Researcher: Which surface does this 74-residue minibinder cover on its target, a thiol-disulfide isomerase/thioredoxin from Pseudomonadota?

The target sequence is MTFRHGRSATFAAMLAAALVPAAGQAADMVLRPWPAAQPTPALKLAGLDGQPWDLAQLRGKVVVVNFWASWCGPCVAELPVLGALAGRPAWRGKVAVVGVNYKESLDTIKDFTGARSIPYPILRDRSGDMFKAWTAGVMPTTILVDRQGRARWRSAGEIDAGDTGLQRSIDALLAE

The starting binder is MSEAERELRRIVRDFLKAQDLEGVFEIRRSRESDNEYEASIYVFDDDGERVTRRTEIRARLTSRGRLQVFFEED

A model of the two together, with the target as the first chain:
Amino acid sequence: MTFRHGRSATFAAMLAAALVPAAGQAADMVLRPWPAAQPTPALKLAGLDGQPWDLAQLRGKVVVVNFWASWCGPCVAELPVLGALAGRPAWRGKVAVVGVNYKESLDTIKDFTGARSIPYPILRDRSGDMFKAWTAGVMPTTILVDRQGRARWRSAGEIDAGDTGLQRSIDALLAE
Amino acid sequence: MSEAERELRRIVRDFLKAQDLEGVFEIRRSRESDNEYEASIYVFDDDGERVTRRTEIRARLTSRGRLQVFFEED
């Protein structure tokens, strides 16, 4: 029985096979897969009017969940992108956008949204427990939930208005 | 001034305003990244005499030009 040290080349070959996404995929990698070991958390919160909102009731739709705060500059800067997604006619009845506000008072949220047109519901994460469960501690965070209620993709940081990756990922989830 | 530092200064002021807090802050560049800045925020009590809490906000500009805000409170 002979023992040989010559296995170093095997690791290099495996790495080369794994490394090169297609050109458009590098831009899309700002969306990361939801961690496979983490179940989809519950999302059940009150809206600004006090009415309950529950992710479990949105089966059949792709849901875009956005975590934000009024003091978070990049969160504010991406609001027009999220508003455009929510208003896209091709997605009417098929995609829901929801904003989850991090630990701000109702008065703070209403003052902020009263000065802005936000065409989707805002939920109150008064304790910050949903932020902790759904994010890696980064704002803004946007999560894509599929039509079966499973978290699939997570983007950490401001969404660039010129990046179509979010739109393409939503369309792919709708086509499943 | 870098974009990440400029945005962090704005975020800190907006945070204090949105929370109706009085405090002082200092901002420094992260030792781990040229595009990351850290703010330590020291919040005063109701009388303005003592620091009662400390909050950390970091802002990072990724290589793709995306701003990320990290928030931590003691």

Modeller: It covers the patch around target Trp71, Cys72 and Pro74, and a neighbouring stretch of exposed backbone. The binder's first helix rests against Trp71 through Ile11, Asp14, Phe15 and Ala18. Its fourth strand makes backbone hydrogen bonds, from Leu67 to target Glu158 and from Val69 to target Met139. All structures and changes in binding here are computed, not measured.

Researcher: Could the replacement Phe70→Ile cost the binder some of its grip?

Modeller: No, the predicted grip tightens. Phe70, on the fourth strand, lies against target Val138, whereas isoleucine only grazes Gly137 and Val138. Binder Phe71 gains a backbone hydrogen bond with target Gly137, and binder Gln68 gains contact with target Ala156. A smaller, strand-favouring side chain may let the backbones settle together. This becomes the best design so far.

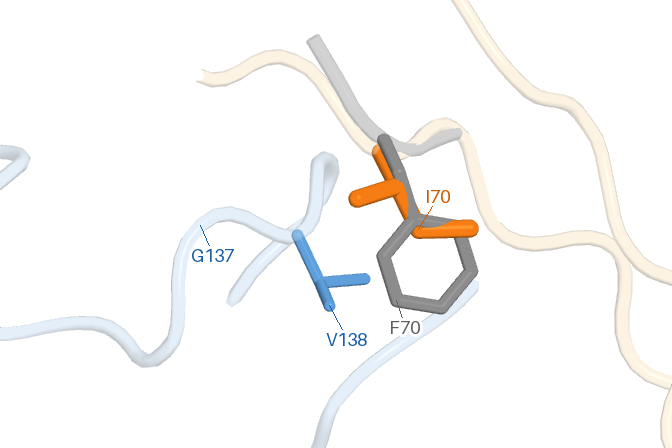
Phe70→Ile beside target Gly137 and Val138, with the old side chain gray, the new one orange and target residues blue. Here and below, any dashes link polar atoms that lie close in one sampled model; the text follows the consensus of the predictions, so the two can differ.

Researcher: Is Leu67→Val an improvement over the best design so far?

Modeller: No, it's predicted to be a large step backward. Leu67, on the same strand, touches target Pro74 and pairs its backbone with Glu158. With valine, no reliable bound arrangement emerges. The shorter side chain may fall short of the proline, so Leu67 stays.

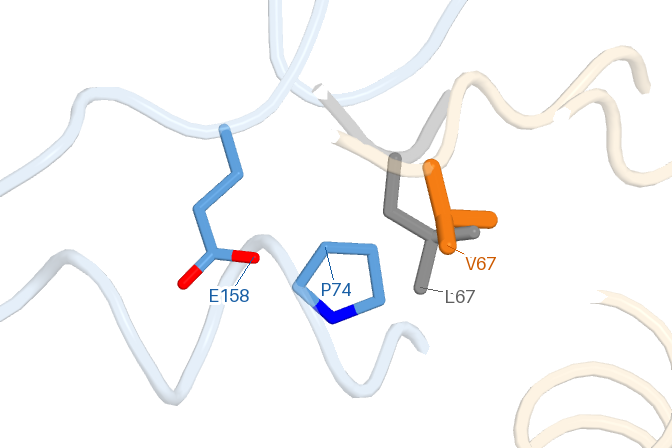
Leu67→Val, overlaid on the earlier pose, near target Pro74 and Glu158.

Researcher: Would switching to Asp14→Arg improve our hit?

Modeller: No, it's a major predicted setback. Arginine at this helix position still touches target Trp71, as aspartate does, but the binder shifts and its Arg64 meets target Asp28. The long, positive side chain may not fit the original placement. Asp14 is retained.

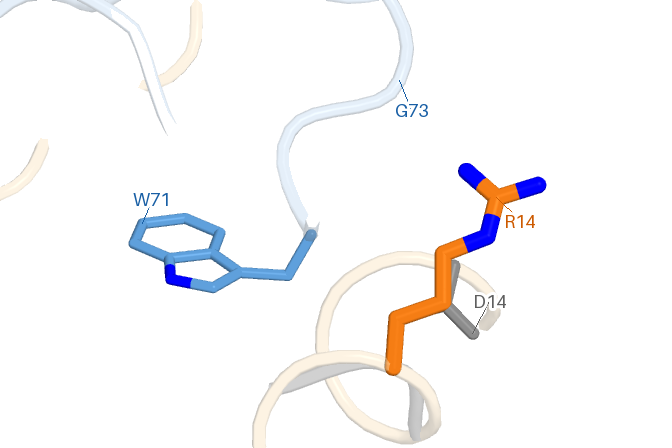
Asp14→Arg near target Trp71 and Gly73, with the old binder overlaid on the new pose.

Researcher: Could Ala18→Val together with Leu67→Pro weaken the hold?

Modeller: Yes, the predicted hold loosens sharply, and the binder's placement becomes uncertain. Ala18 sits against target Trp71 and hydrogen-bonds through its backbone to Thr108, where valine could be crowded. Proline at 67 lacks the amide hydrogen used in strand pairing, which could disrupt the link to target Glu158. Either could be responsible, and neither is kept.

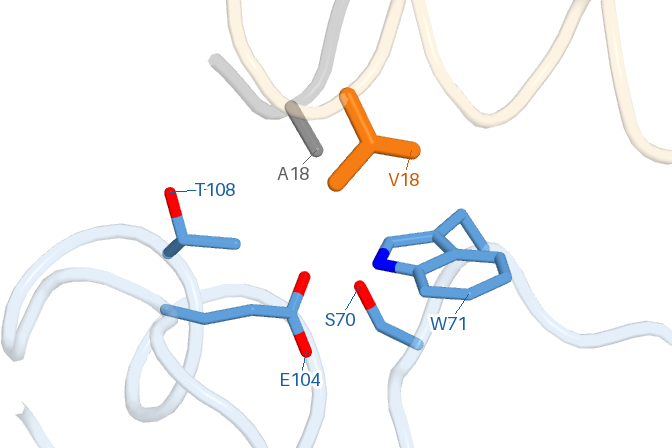
Ala18→Val near target Ser70, Trp71, Glu104 and Thr108.

Researcher: Does Glu7→Phe with Glu73→Tyr beat the best design so far?

Modeller: No, it's computed to be far worse, with no dependable pose. Glu7, in the first helix, brushes target Gly73 and Pro74, while Glu73, near the binder's tail, forms a salt bridge with target Lys103. Tyrosine cannot supply that charge pairing, but this round cannot separate the two effects. Both glutamates stay.

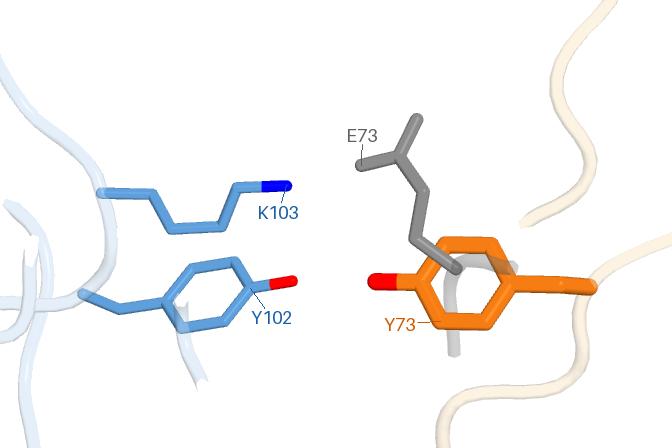
Glu73→Tyr, overlaid on the earlier pose, near target Tyr102 and Lys103.

Researcher: Would adopting Phe44→Leu and Ile70→Glu give us a better binder?

Modeller: No, the prediction is a severe setback, without a convincing complex. Phe44, on the second strand, has no consistent contact with the target. Ile70 lightly touches target Gly137 and Val138, and a charge may be unwelcome beside that nonpolar spot, though the pair leaves this unproven. We keep neither.

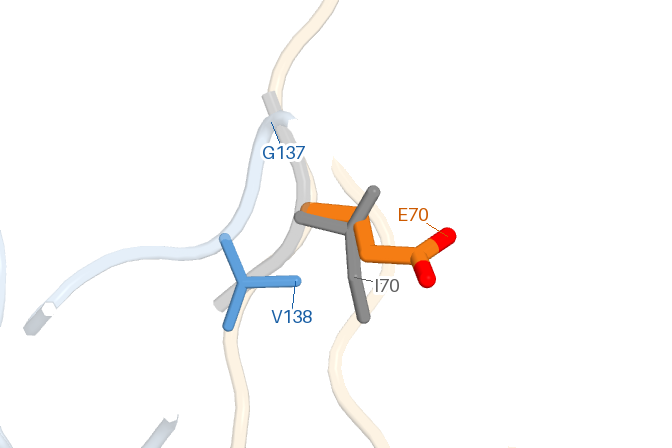
Ile70→Glu beside target Gly137 and Val138.

Researcher: Could Asp14→Tyr cost the binder some grip?

Modeller: Yes, the modelled grip loosens greatly. Aspartate lies against target Trp71, and although tyrosine could in principle stack on a tryptophan, this variant finds no trustworthy placement. As with arginine, the extra bulk or the lost negative charge may matter, so Asp14 remains.

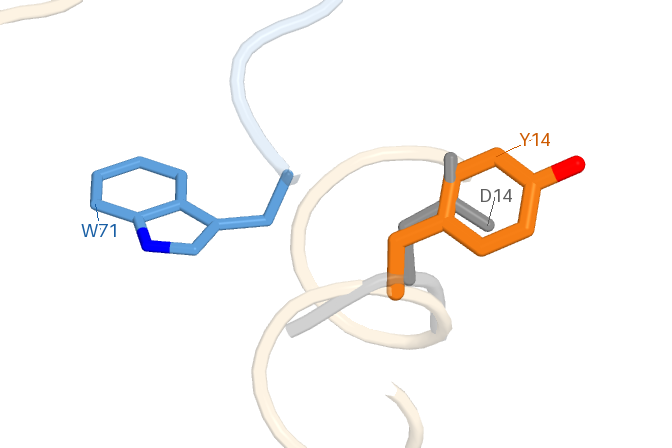
Asp14→Tyr next to target Trp71.

Researcher: Is Glu7→Tyr plus Arg66→Ile an improvement?

Modeller: No, it's a long step backward in the predictions, and the pose is unresolved. Arg66, on the fourth strand, touches target Val30 and hydrogen-bonds to the backbone of Glu158, which isoleucine's side chain cannot do. Tyrosine also puts a large ring near target Gly73 and Pro74. The blame cannot be divided, and both are dropped.

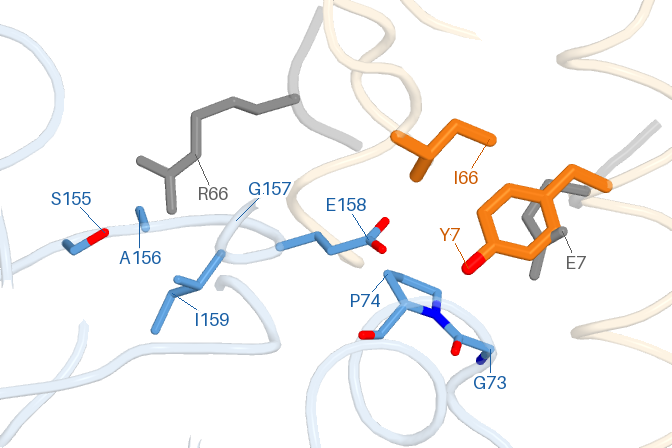
Arg66→Ile and Glu7→Tyr, overlaid on the earlier pose, with target Gly73, Pro74 and Ser155 through Ile159.

Researcher: Would moving to Ile11→Tyr improve our hit?

Modeller: No, it's a large computed setback. Ile11 gives the helix a nonpolar contact with target Trp71, and with tyrosine there is no credible docked structure. A rigid ring with a polar tip may be hard to accommodate between the helix and the target. Ile11 stays in this round.

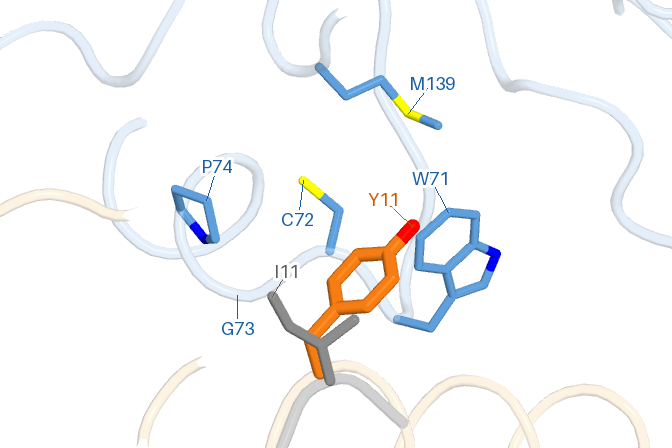
Ile11→Tyr, overlaid on the earlier pose, with target Trp71 through Pro74 and Met139.

Researcher: Could Glu7→Leu by itself loosen the grip?

Modeller: Yes, the predicted grip is much weaker, with no settled pose. Glu7 only skims target Gly73 and Pro74, so its contacts don't explain the loss. All three variants with a hydrophobic residue here fare badly, suggesting a preference for a polar or acidic one. Glu7 is kept.

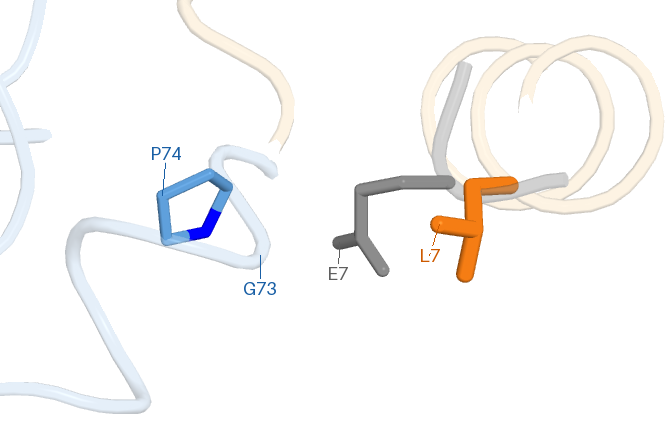
Glu7→Leu near target Gly73 and Pro74.

Researcher: Does Asp14→Ile improve on the best design so far?

Modeller: No, it's predicted to be much worse, and no reliable complex forms. Making the contact with target Trp71 greasier evidently isn't enough. Arginine, tyrosine and isoleucine are all larger than aspartate and all lack its negative charge, so size, charge or both could matter. Asp14 stays.

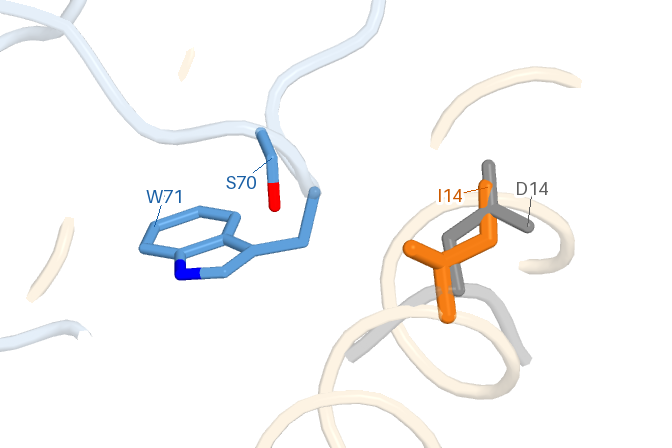
Asp14→Ile near target Ser70 and Trp71.

Researcher: Would taking Arg66→Lys with Phe71→Ala strengthen our hit?

Modeller: No, it's a heavy predicted setback, leaving the placement in doubt. Lysine keeps the charge of Arg66 but may not reproduce its hydrogen bond to target Glu158. Binder Phe71, just past the fourth strand, rests on target Trp71 and Tyr102, and alanine removes that ring. Either loss could count, and neither replacement is carried forward.

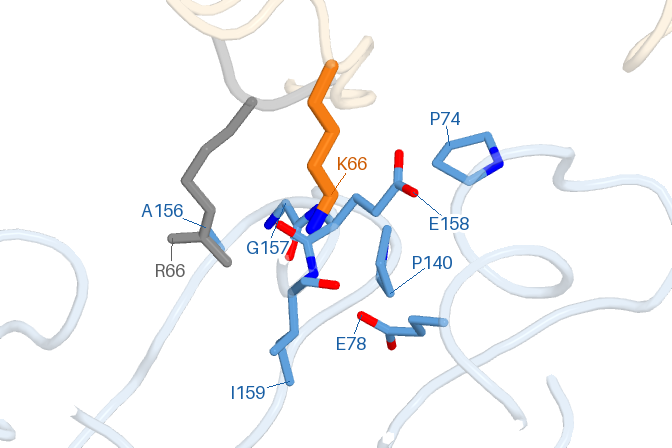
Arg66→Lys, overlaid on the earlier pose, with target Pro74, Glu78, Pro140 and Ala156 through Ile159.

Researcher: Could Phe44→Leu with Arg66→His cost some grip?

Modeller: No, the predicted grip tightens greatly. Position 44 still makes no lasting target contact. Where arginine reached target Val30 and the Glu158 backbone, His66 lies against Glu158 and hydrogen-bonds to both it and Asp160. Binder Arg64 gains a salt bridge with Asp160, and binder Val69 meets target Trp71. In exchange, Leu67 loses its Pro74 contact and Glu158 pairing, and Gln68 no longer rests on target Ala156.

The new polar network plausibly suits this acidic edge, but neither replacement appears alone, so the credit belongs to the pair. Both join Ile70 in the best design so far.

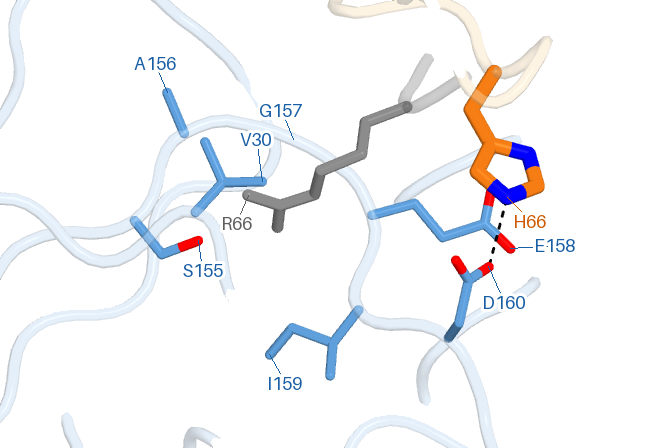
Arg66→His with target Val30 and Ser155 through Asp160.

Researcher: Is Ile11→Met an improvement over that design?

Modeller: Yes, it's a predicted improvement. The helix contact moves from target Trp71 to Cys72 and Pro74. Methionine is nonpolar, unbranched and flexible, so it may reach a surface that isoleucine misses and rigid tyrosine fits poorly. Met11 is carried forward.

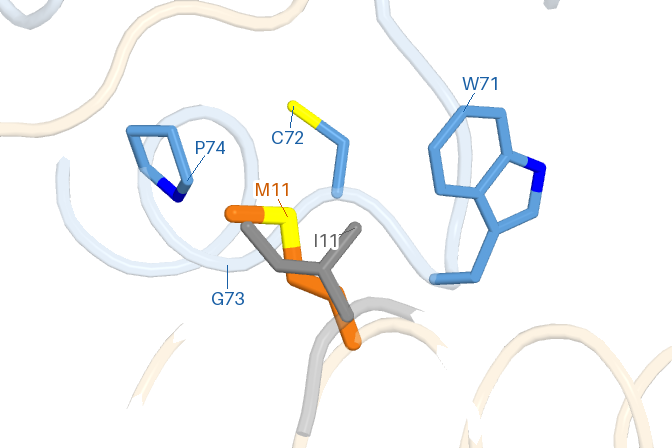
Ile11→Met beside target Trp71, Cys72, Gly73 and Pro74.

Researcher: Would switching to Phe71→Val improve our hit?

Modeller: No, it's a predicted setback. Binder Phe71 now touches target Tyr102, Phe131, Gly137 and Met139. Valine keeps the backbone bond to Gly137, but its packing is limited to Trp71 and Tyr102. Elsewhere, binder Met11 trades Pro74 for Trp71, Gln68 loses its hydrogen bond to target Ala156, and binder Arg53 nears the like-charged target Lys103. Valine probably underfills this hydrophobic pocket, so Phe71 stays.

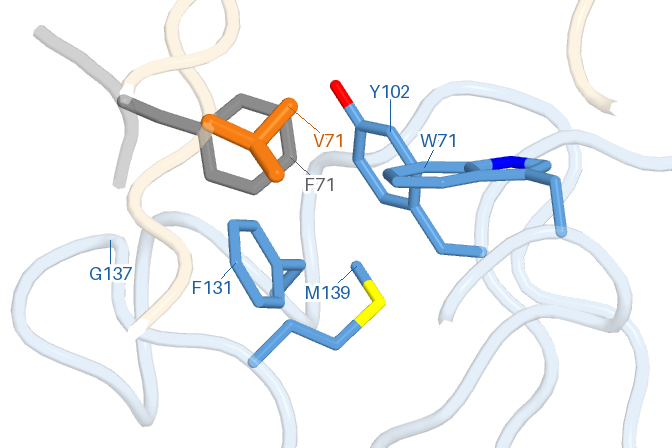
Phe71→Val among target Trp71, Tyr102, Phe131, Gly137 and Met139.

Researcher: Which design comes out best overall?

Modeller: The one carrying Ile11→Met, Phe44→Leu, Arg66→His and Phe70→Ile. It is predicted to bind far better than the start, with a confidently modelled interface.

Its sequence is MSEAERELRRMVRDFLKAQDLEGVFEIRRSRESDNEYEASIYVLDDDGERVTRRTEIRARLTSRGHLQVIFEED

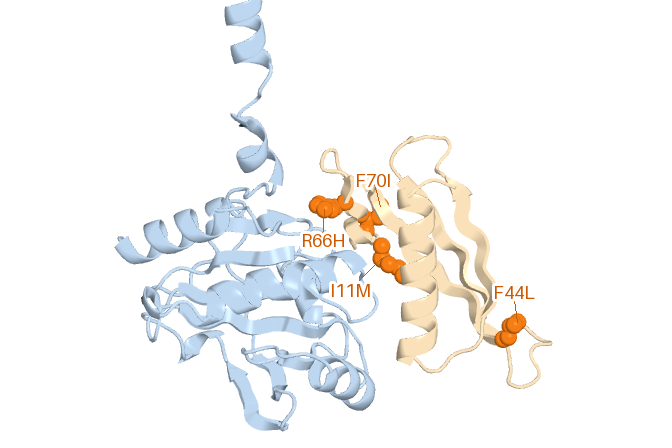
The whole final complex, with the target pale blue, the binder pale orange and side chains that differ from the start as orange spheres.

Researcher: What does this target want from a binder?

Modeller: The predictions favour a snug cover for target Trp71, supplied by binder Asp14, Phe15, Ile57 and Val69, with flexible, nonpolar Met11 reaching Cys72 and Pro74. They favour backbone hydrogen bonds from binder Gln68, Val69 and Phe71 to target Ala156, Met139 and Gly137, with isoleucine over phenylalanine at 70. Position 71 does better with an aromatic ring filling the pocket by target Tyr102 and Phe131. At the acidic edge of Glu158 and Asp160, the favoured design offers polar partners, His66 and Arg64, with Leu44 accompanying them away from the interface.

The predictions argue against hydrophobic replacements for Glu7, larger non-acidic residues at 14, tyrosine at 11 and valine at 71. They also disfavour valine at 67, at least while that position rests on target Pro74.